Side-chain replacements in a minibinder against a bacterial fumarylacetoacetase-like protein

An arginine on a target helix, met by both acidic and hydrophobic binder side chains, was the most distinctive residue of the site. The target was a bacterial fumarylacetoacetase-like C-terminal domain-containing protein, and the binder was a largely helical, 83-residue minibinder. All structures and binding outcomes here came from computation, not experiment.

Target sequence: MSRPSKIVCIGRNYAEHARELGNDVPTEPLFFLKPPSSLIGDGEAIVLPPQSERVEFEGEIAVVIGKALRNASEAKALEAIAGVVALNDVTARDLQRKDSQWTRAKGYDTFCAVGTPRLGTFDFGALELVTRVNGVERQRARGSDMVFSVPFLVSYVSQVMTLEPGDLVATGTPAGVGPLAPGDVVEVEILGVSSVRNPVA

Starting binder sequence: MSEEERKKKEKAERKLKIAEELLGEAIELIKSGAPKEEILKGLQKVQWVIHAMEEGNVWIPYKAVDAIDREVDKLQAEVEASQ

Predicted complex (target, then binder):
């Protein structure tokens, strides 16, 4: 997999229990960037930075962009997706609460763990995401639980910036986020499709 | 403070109260001997309210939120260890 020029991440794309919990359902996507320097692969360590007291996992379904895309319709966005990949959008949650911009909280080295992509065409709604910490399930969701569909998200981002081959679009994290501690092992799996497993140091 | 900022502050305070109420409910489940999975699901709801509150709201009372996070972590670890 070539190094992406950018990693685009969607905030709040799952609305489970929204009414019960008093959570707003977003009316348009929020997105931010993680720097490519944050990337690690399967088996590499997530390194907890000394500036944060609370680092959390965020298991996400991500798509890999296969061809250049700008100002695209949803149909063109769908055609541009080369595959899917499991991604962990590691976040320094305490810093995110303090910072008005999320570059620091989302951007530490090792804060973007990415598995081996599965290339091809997918029914994104049927994909199932599971995150485990020390073998214990913390997150589970289907792509059909998303507020914004994958082609819509890619189209939306392409109205703002050119997406290039190899770029990643992480589609948001479901409920079940929580802390990582030294010695933990976290695994994000798109069941039967892609996974990434990382020790925490 | 603008009307928009006041509404954001009130919303954050309301969500904090919901998080505190959900934490209390999870504690009652522990006291009543509820199944591990039910307790952990309750604790997950607390985490999810806090997570949803953080996006785009500078009025988050982060000290109170941090305290809730620590209590949830503690309870989750105790429940997992006891069963």
């Amino acid at each position: 997999m070539s190094r992406p020029s950018k990693i685009v991440c969607i905030g709040r794309n799952y609305a489970e229990h929204a009414r019960e919990l008093g959570n707003d359902v977003p009316t348009e996507p929020l997105f931010f960037l993680k720097p490519p320097s944050s990337l690690i692969g399967d088996g590499e360590a997530i390194v907890l930075p000394p500036q944060s007291e609370r680092v959390e996992f965020e298991g996400e379904i991500a798509v890999v962009i296969g061809k250049a895309l700008r100002n695209a319709s949803e149909a063109k966005a769908l055609e541009a997706i080369a595959g899917v990949v499991a991604l962990n959008d590691v976040t320094a949650r305490d810093l995110q609460r303090k910072d008005s911009q999320w570059t620091r909280a989302k951007g530490y080295d090792t804060f973007c763990a990415v598995g081996t992509p599965r290339l091809g065409t997918f029914d994104f709604g049927a994909l199932e995401l599971v995150t485990r910490v020390n073998g214990v399930e913390r997150q589970r969701a289907r792509g059909s639980d998303m507020v914004f569909s994958v082609p819509f998200l890619v189209s939306y981002v392409s109205q703002v910036m050119t997406l290039e081959p190899g770029d990643l679009v992480a589609t948001g994290t479901p409920a079940g986020v929580g802390p990582l501690a030294p010695g933990d092992v976290v695994e994000v799996e798109i069941l039967g499709v892609s996974s990434v497993r990382n020790p925490v140091a | 403070m603008s009307e928009e900022e006041r509404k954001k502050k009130e919303k954050a305070e309301r969500k904090l109260k919901i998080a505190e109420e959900l934490l209390g409910e999870a504690i009652e489940l522990i006291k009543s001997g509820a199944p591990k999975e039910e307790i952990l699901k309750g604790l997950q709801k607390v985490q999810w309210v806090i997570h949803a509150m953080e996006e785009g709201n500078v009025w988050i009372p982060y000290k109170a939120v941090d305290a809730i996070d620590r209590e949830v972590d503690k309870l989750q670890a105790e429940v997992e260890a006891s069963q």

That arginine, target R97, faced the binder's second and third helices. Each candidate was compared with the parent sequence, meaning the best design up to that point.

(1) D73W/Q76W altered the third helix, where D73 formed a salt bridge with target R54 and lay against P179, and Q76 grazed target R138. Against the target, the variant was predicted to perform worse than the parent sequence and was dropped. No reliable binding pose emerged. Lost charge or added bulk may have been responsible, but the two replacements were not separated.

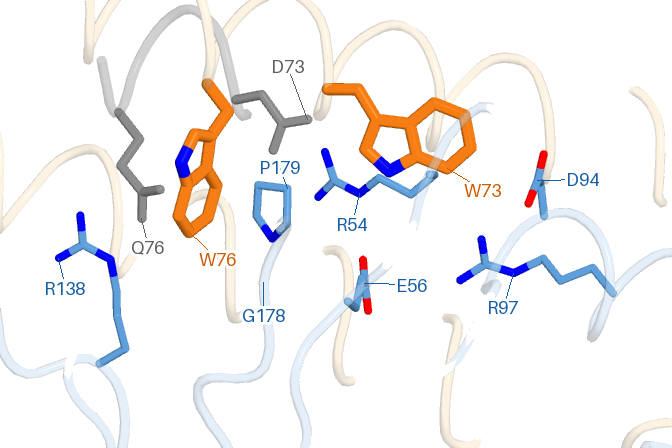
D73W/Q76W near target R54, R138 and P179, with old side chains in gray, new ones in orange and target residues in blue. Dashes in these pictures mark polar contacts in a single prediction; a bond that most other predictions lack is treated as absent in the text.

(2) K11L replaced a first-helix lysine that was paired with target D24. With K11L, the modelled grip on the target was about the same, and the parent sequence stood. Leucine made no lasting contact, while binder K15 gained a hydrogen bond to the backbone of target G22. The salt bridge appeared dispensable.

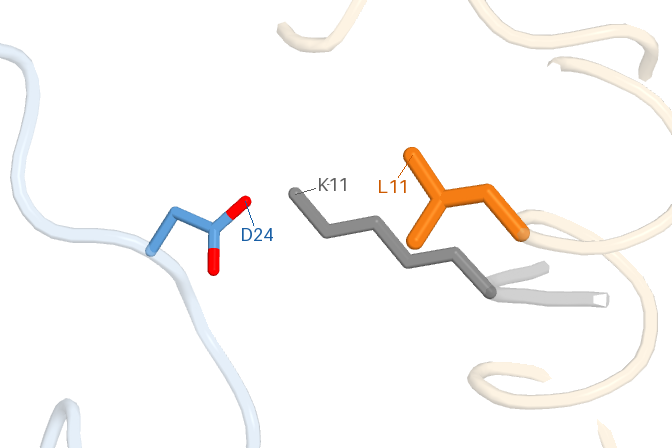
K11L beside target D24.

(3) D73N put an amide in place of the carboxylate that paired with target R54. It pushed predicted binding sharply downward, and D73 was kept. The candidate could not be placed on the target with confidence. Because asparagine is close to aspartate in size, the negative charge was probably what mattered.

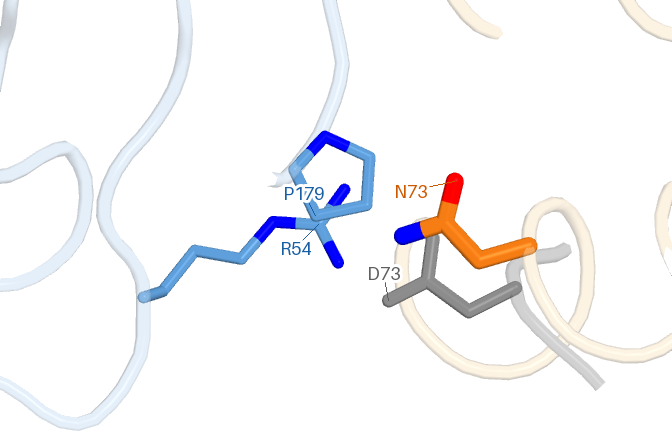
D73N with target R54 and P179.

(4) I18R changed a first-helix isoleucine that rested on target L21. The variant was predicted to perform better and became the parent sequence. R18 hydrogen-bonded to the backbone of target E20, binder K15 bonded to that of target G22, and binder A52 met target R12. A long hydrogen-bond donor may have suited the free carbonyls near the end of this target helix.

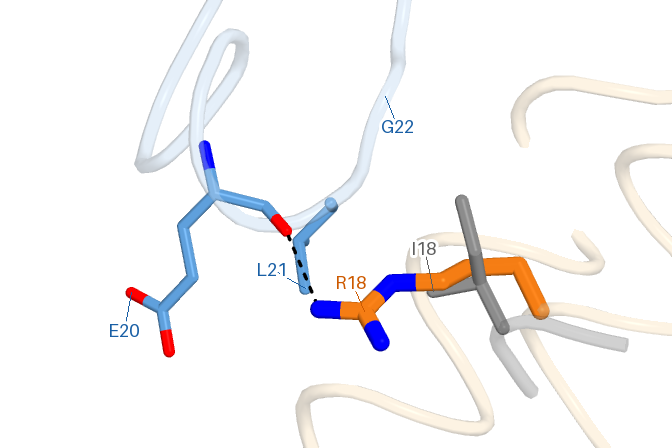
I18R with target E20, L21 and G22.

(5) Q47R replaced a second-helix glutamine that only brushed target R54 and the V177–P179 loop. With Q47R, the binder was expected to grip the target better, and the replacement was carried forward. R47 lay against target G178, a contact that seemingly outweighed repulsion from nearby target R54.

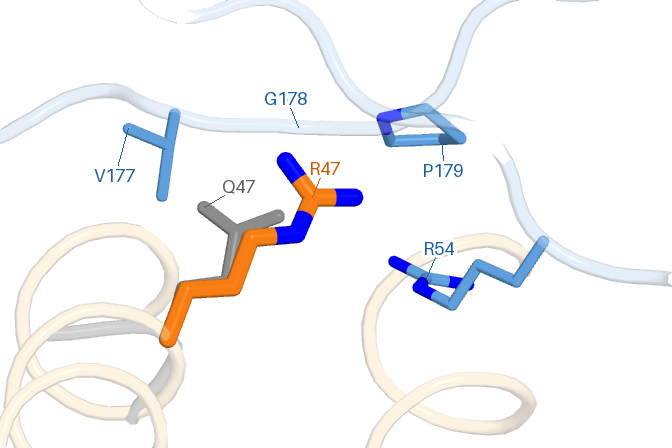
Q47R with target R54 and V177–P179.

(6) W48D exchanged a second-helix tryptophan that contacted target L21, P174 and A175 and hydrogen-bonded to the backbone of target E16. It pushed computed binding downward and was not kept. Aspartate still touched target A175 and bonded to the backbone of G176, but the other contacts disappeared, as did the salt bridge from binder E54 to target R93. A small charged group probably could not cover this nonpolar patch.

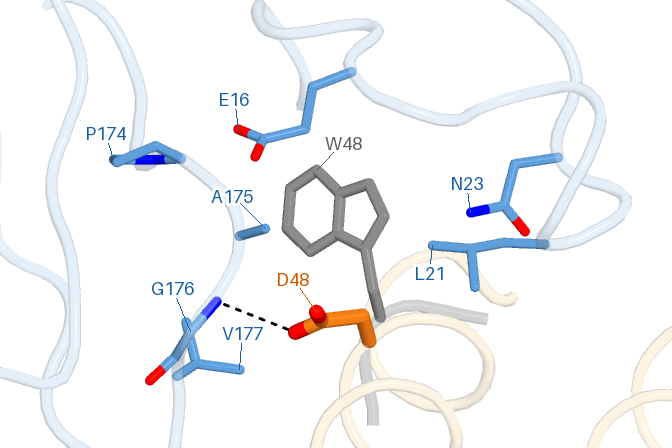
W48D with target E16, L21 and P174–V177.

(7) K15M replaced a first-helix lysine at the edge of contact with target D24. In the model, the variant performed on par with the parent sequence, which was retained. M15 settled against target N23, and binder A52 traded target R12 for N23. These contacts apparently brought no net benefit.

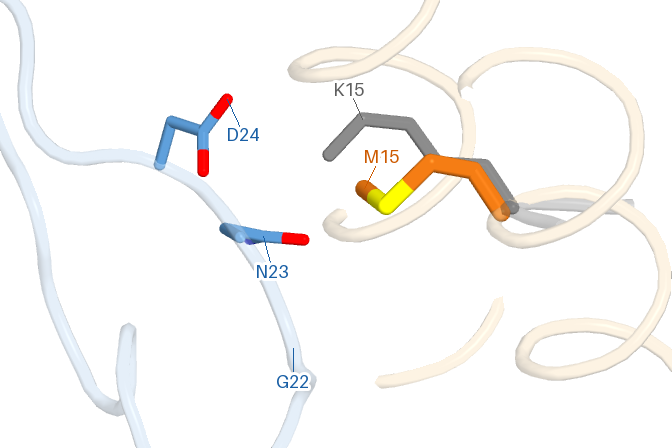
K15M with target G22, N23 and D24.

(8) K11N/D69Q neutralized two residues: K11, paired with target D24, and third-helix D69, which bridged target R54 and R97 close to the like-charged E56. With both, the predicted grip was worse, and neither was kept. N11 hydrogen-bonded to target D24, while Q69 stayed against target R54 and bonded to E56. Since position 11 had tolerated leucine, the loss of D69's salt bridges was the likelier cause, although it was not isolated.

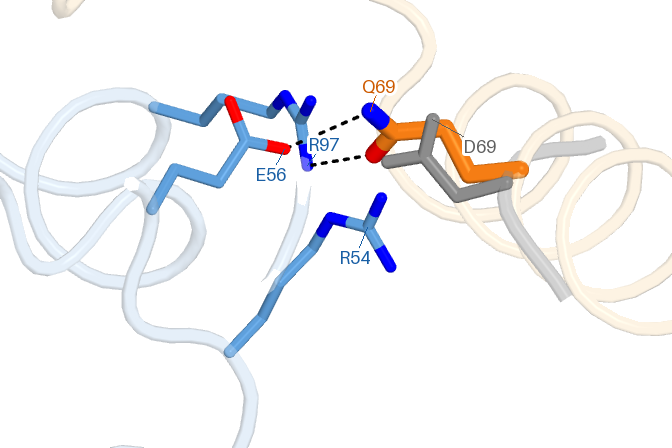
D69Q with target R54, E56 and R97.

(9) I60L/E80P changed a strand isoleucine lying against target R97 and a third-helix glutamate paired with target R138. The pair drove modelled binding far downward and was discarded. The binder shifted on the target, L60 scarcely reached R97, and P80 held no stable contact. Looser packing, the lost salt bridge or helix disruption by proline could each have contributed.

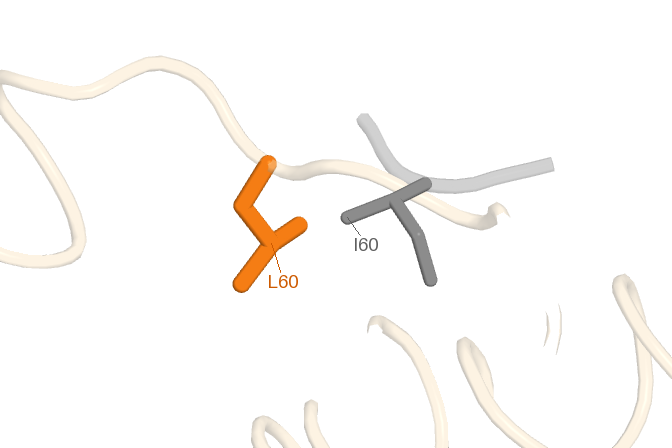
I60L, with the old binder laid onto the new pose.

(10) E54D shortened a second-helix acid that formed salt bridges and packing contacts with target R93 and R97. The variant was predicted to outperform the parent sequence and took its place. D54 preserved those contacts, while neighboring E55 switched its salt bridge from target R12 to K106 and came near target E58. The shorter side chain may have fitted the arginines more snugly, but the contacts did not clearly explain the gain.

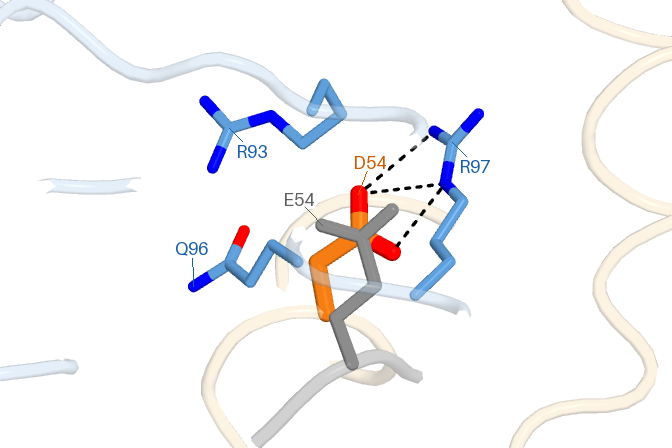
E54D with target R93, Q96 and R97.

(11) Q76T replaced the third-helix glutamine that grazed target R138. With Q76T, the binder was computed to grip about as well as before, and Q76 stayed. Threonine found no consistent partner, suggesting that the glutamine's contact contributed little.

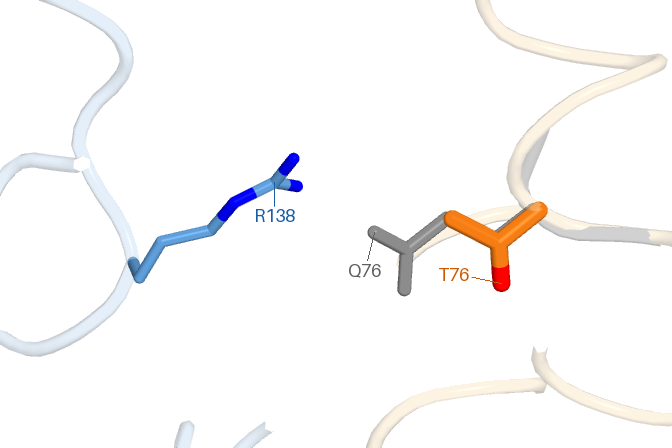
Q76T near target R138.

(12) I60D put an acid in place of the strand isoleucine against target R97. It pushed expected binding steeply downward, so I60 remained. The model gave no trustworthy pose. Despite the arginine's positive charge, this position seemed to need nonpolar bulk, whether to support R97 or to stabilize the binder's own fold.

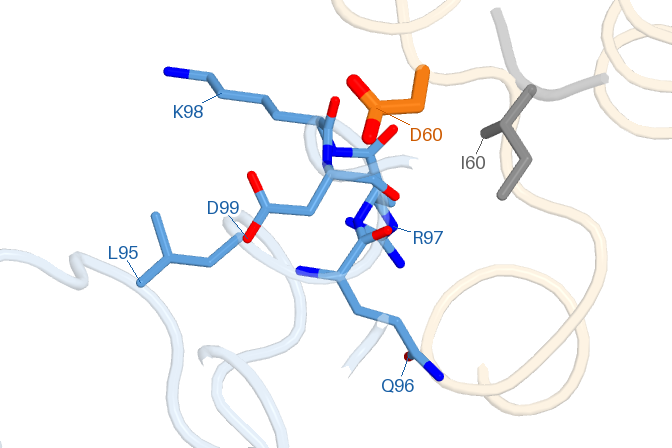
I60D laid onto the earlier design's pose, with target L95–D99.

(13) R47I removed the positive charge that sat close to target R54. The variant was predicted to perform far worse than the parent sequence and was set aside. No confident placement was found, so contacts offered no explanation. As glutamine had been tolerated and arginine favored, the position plausibly suited a flexible, polar side chain better than a branched hydrophobic one.

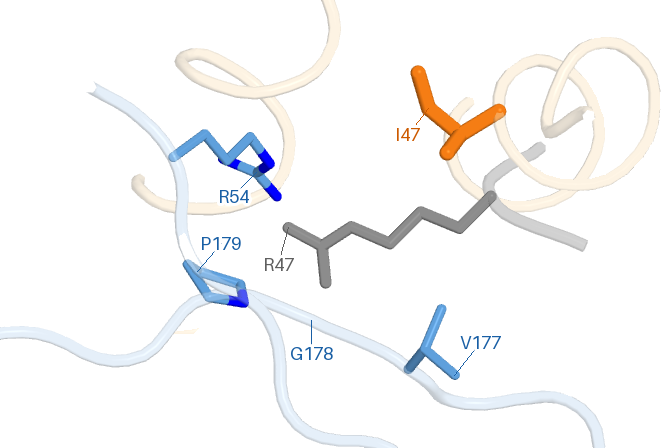
R47I with target R54 and V177–P179.

(14) D69Y replaced the aspartate bridging target R54 and R97. With D69Y, the modelled grip was much worse, and D69 was retained. Tyrosine lay against target R54, E56 and R97 and hydrogen-bonded to E56, but could form no salt bridge. As with glutamine here, neutral contacts seemed a poor substitute for a charge between two arginines.

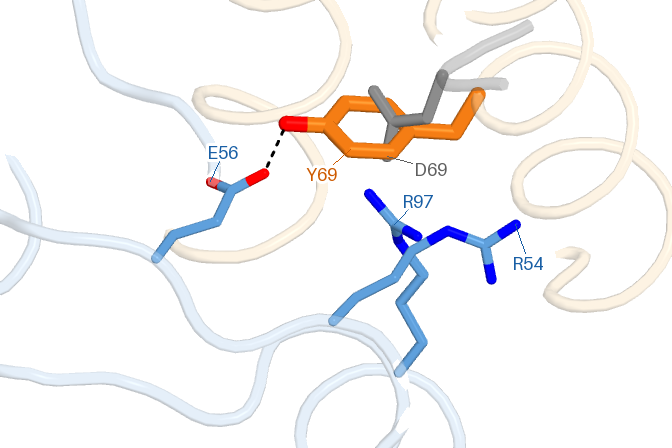
D69Y with target R54, E56 and R97.

(15) H51F changed a second-helix histidine resting on target V177. It left predicted binding essentially where it was and was not adopted. Phenylalanine kept that contact and also reached target R12, E58, R93 and T173, while binder E55 lost its salt bridge to target K106. The cost of covering charged groups with a nonpolar ring may have offset the extra packing.

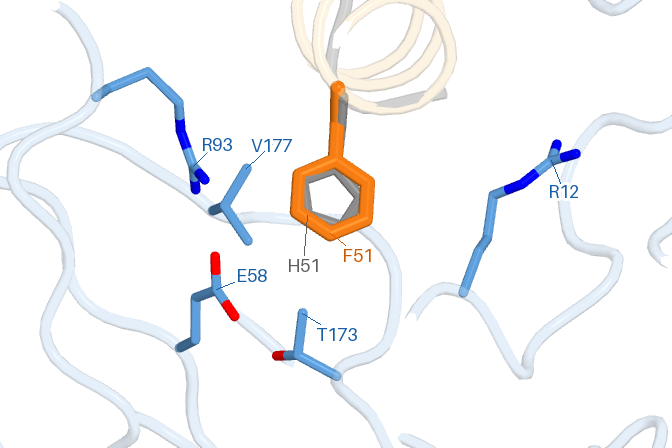
H51F with target R12, E58, R93, T173 and V177.

(16) Y62V/D66E altered the third helix, where Y62 lay against target R97 and K98, and D66 formed a salt bridge with R97. The variant was predicted to perform better than the parent sequence, and both replacements were kept. V62 still contacted target R97, whereas E66 only skimmed target D94 and R97. The reduced contacts did not account for the gain. Less crowding around R97 was one possibility, and neither replacement could be credited alone.

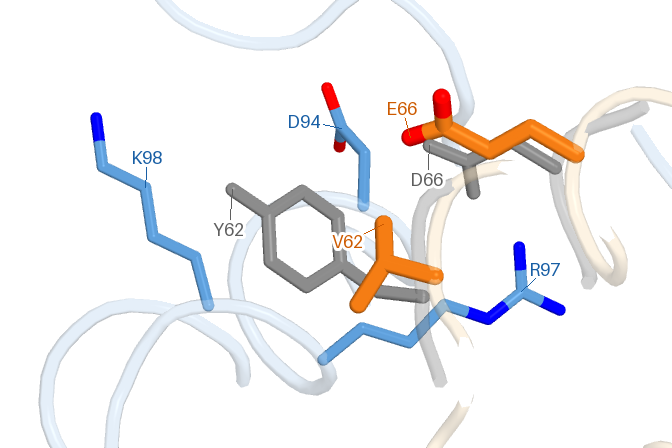
Y62V/D66E with target D94, R97 and K98.

The best candidate overall carried I18R/Q47R/E54D/Y62V/D66E. Its interface was modelled with confidence, and its predicted binding was far better than that of the starting design.

Final binder sequence: MSEEERKKKEKAERKLKRAEELLGEAIELIKSGAPKEEILKGLQKVRWVIHAMDEGNVWIPVKAVEAIDREVDKLQAEVEASQ

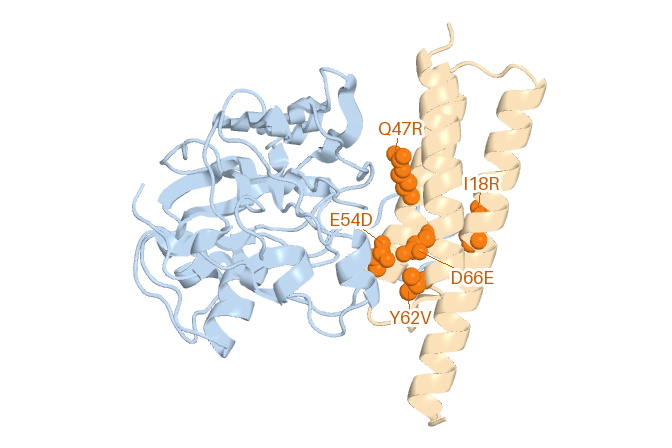
The whole final complex, with the target in pale blue, the binder in pale orange and side chains that differ from the start as orange spheres.

Taken together, the predictions favored a binder that met the target's arginines with short acids: D54 against target R93 and R97, D69 between target R54 and R97, and D73 against target R54. They also favored nonpolar packing on target R97, notably from I60, and a tryptophan at binder position 48 over target L21, P174 and A175. Arginine was preferred at binder positions 18 and 47, and V62 with E66 as a pair. The single replacements at binder positions 11, 15, 51 and 76 made little difference. The predictions argued against neutralizing D69 or D73, placing aspartate at 48 or 60, using isoleucine at 47, or combining L60 with P80.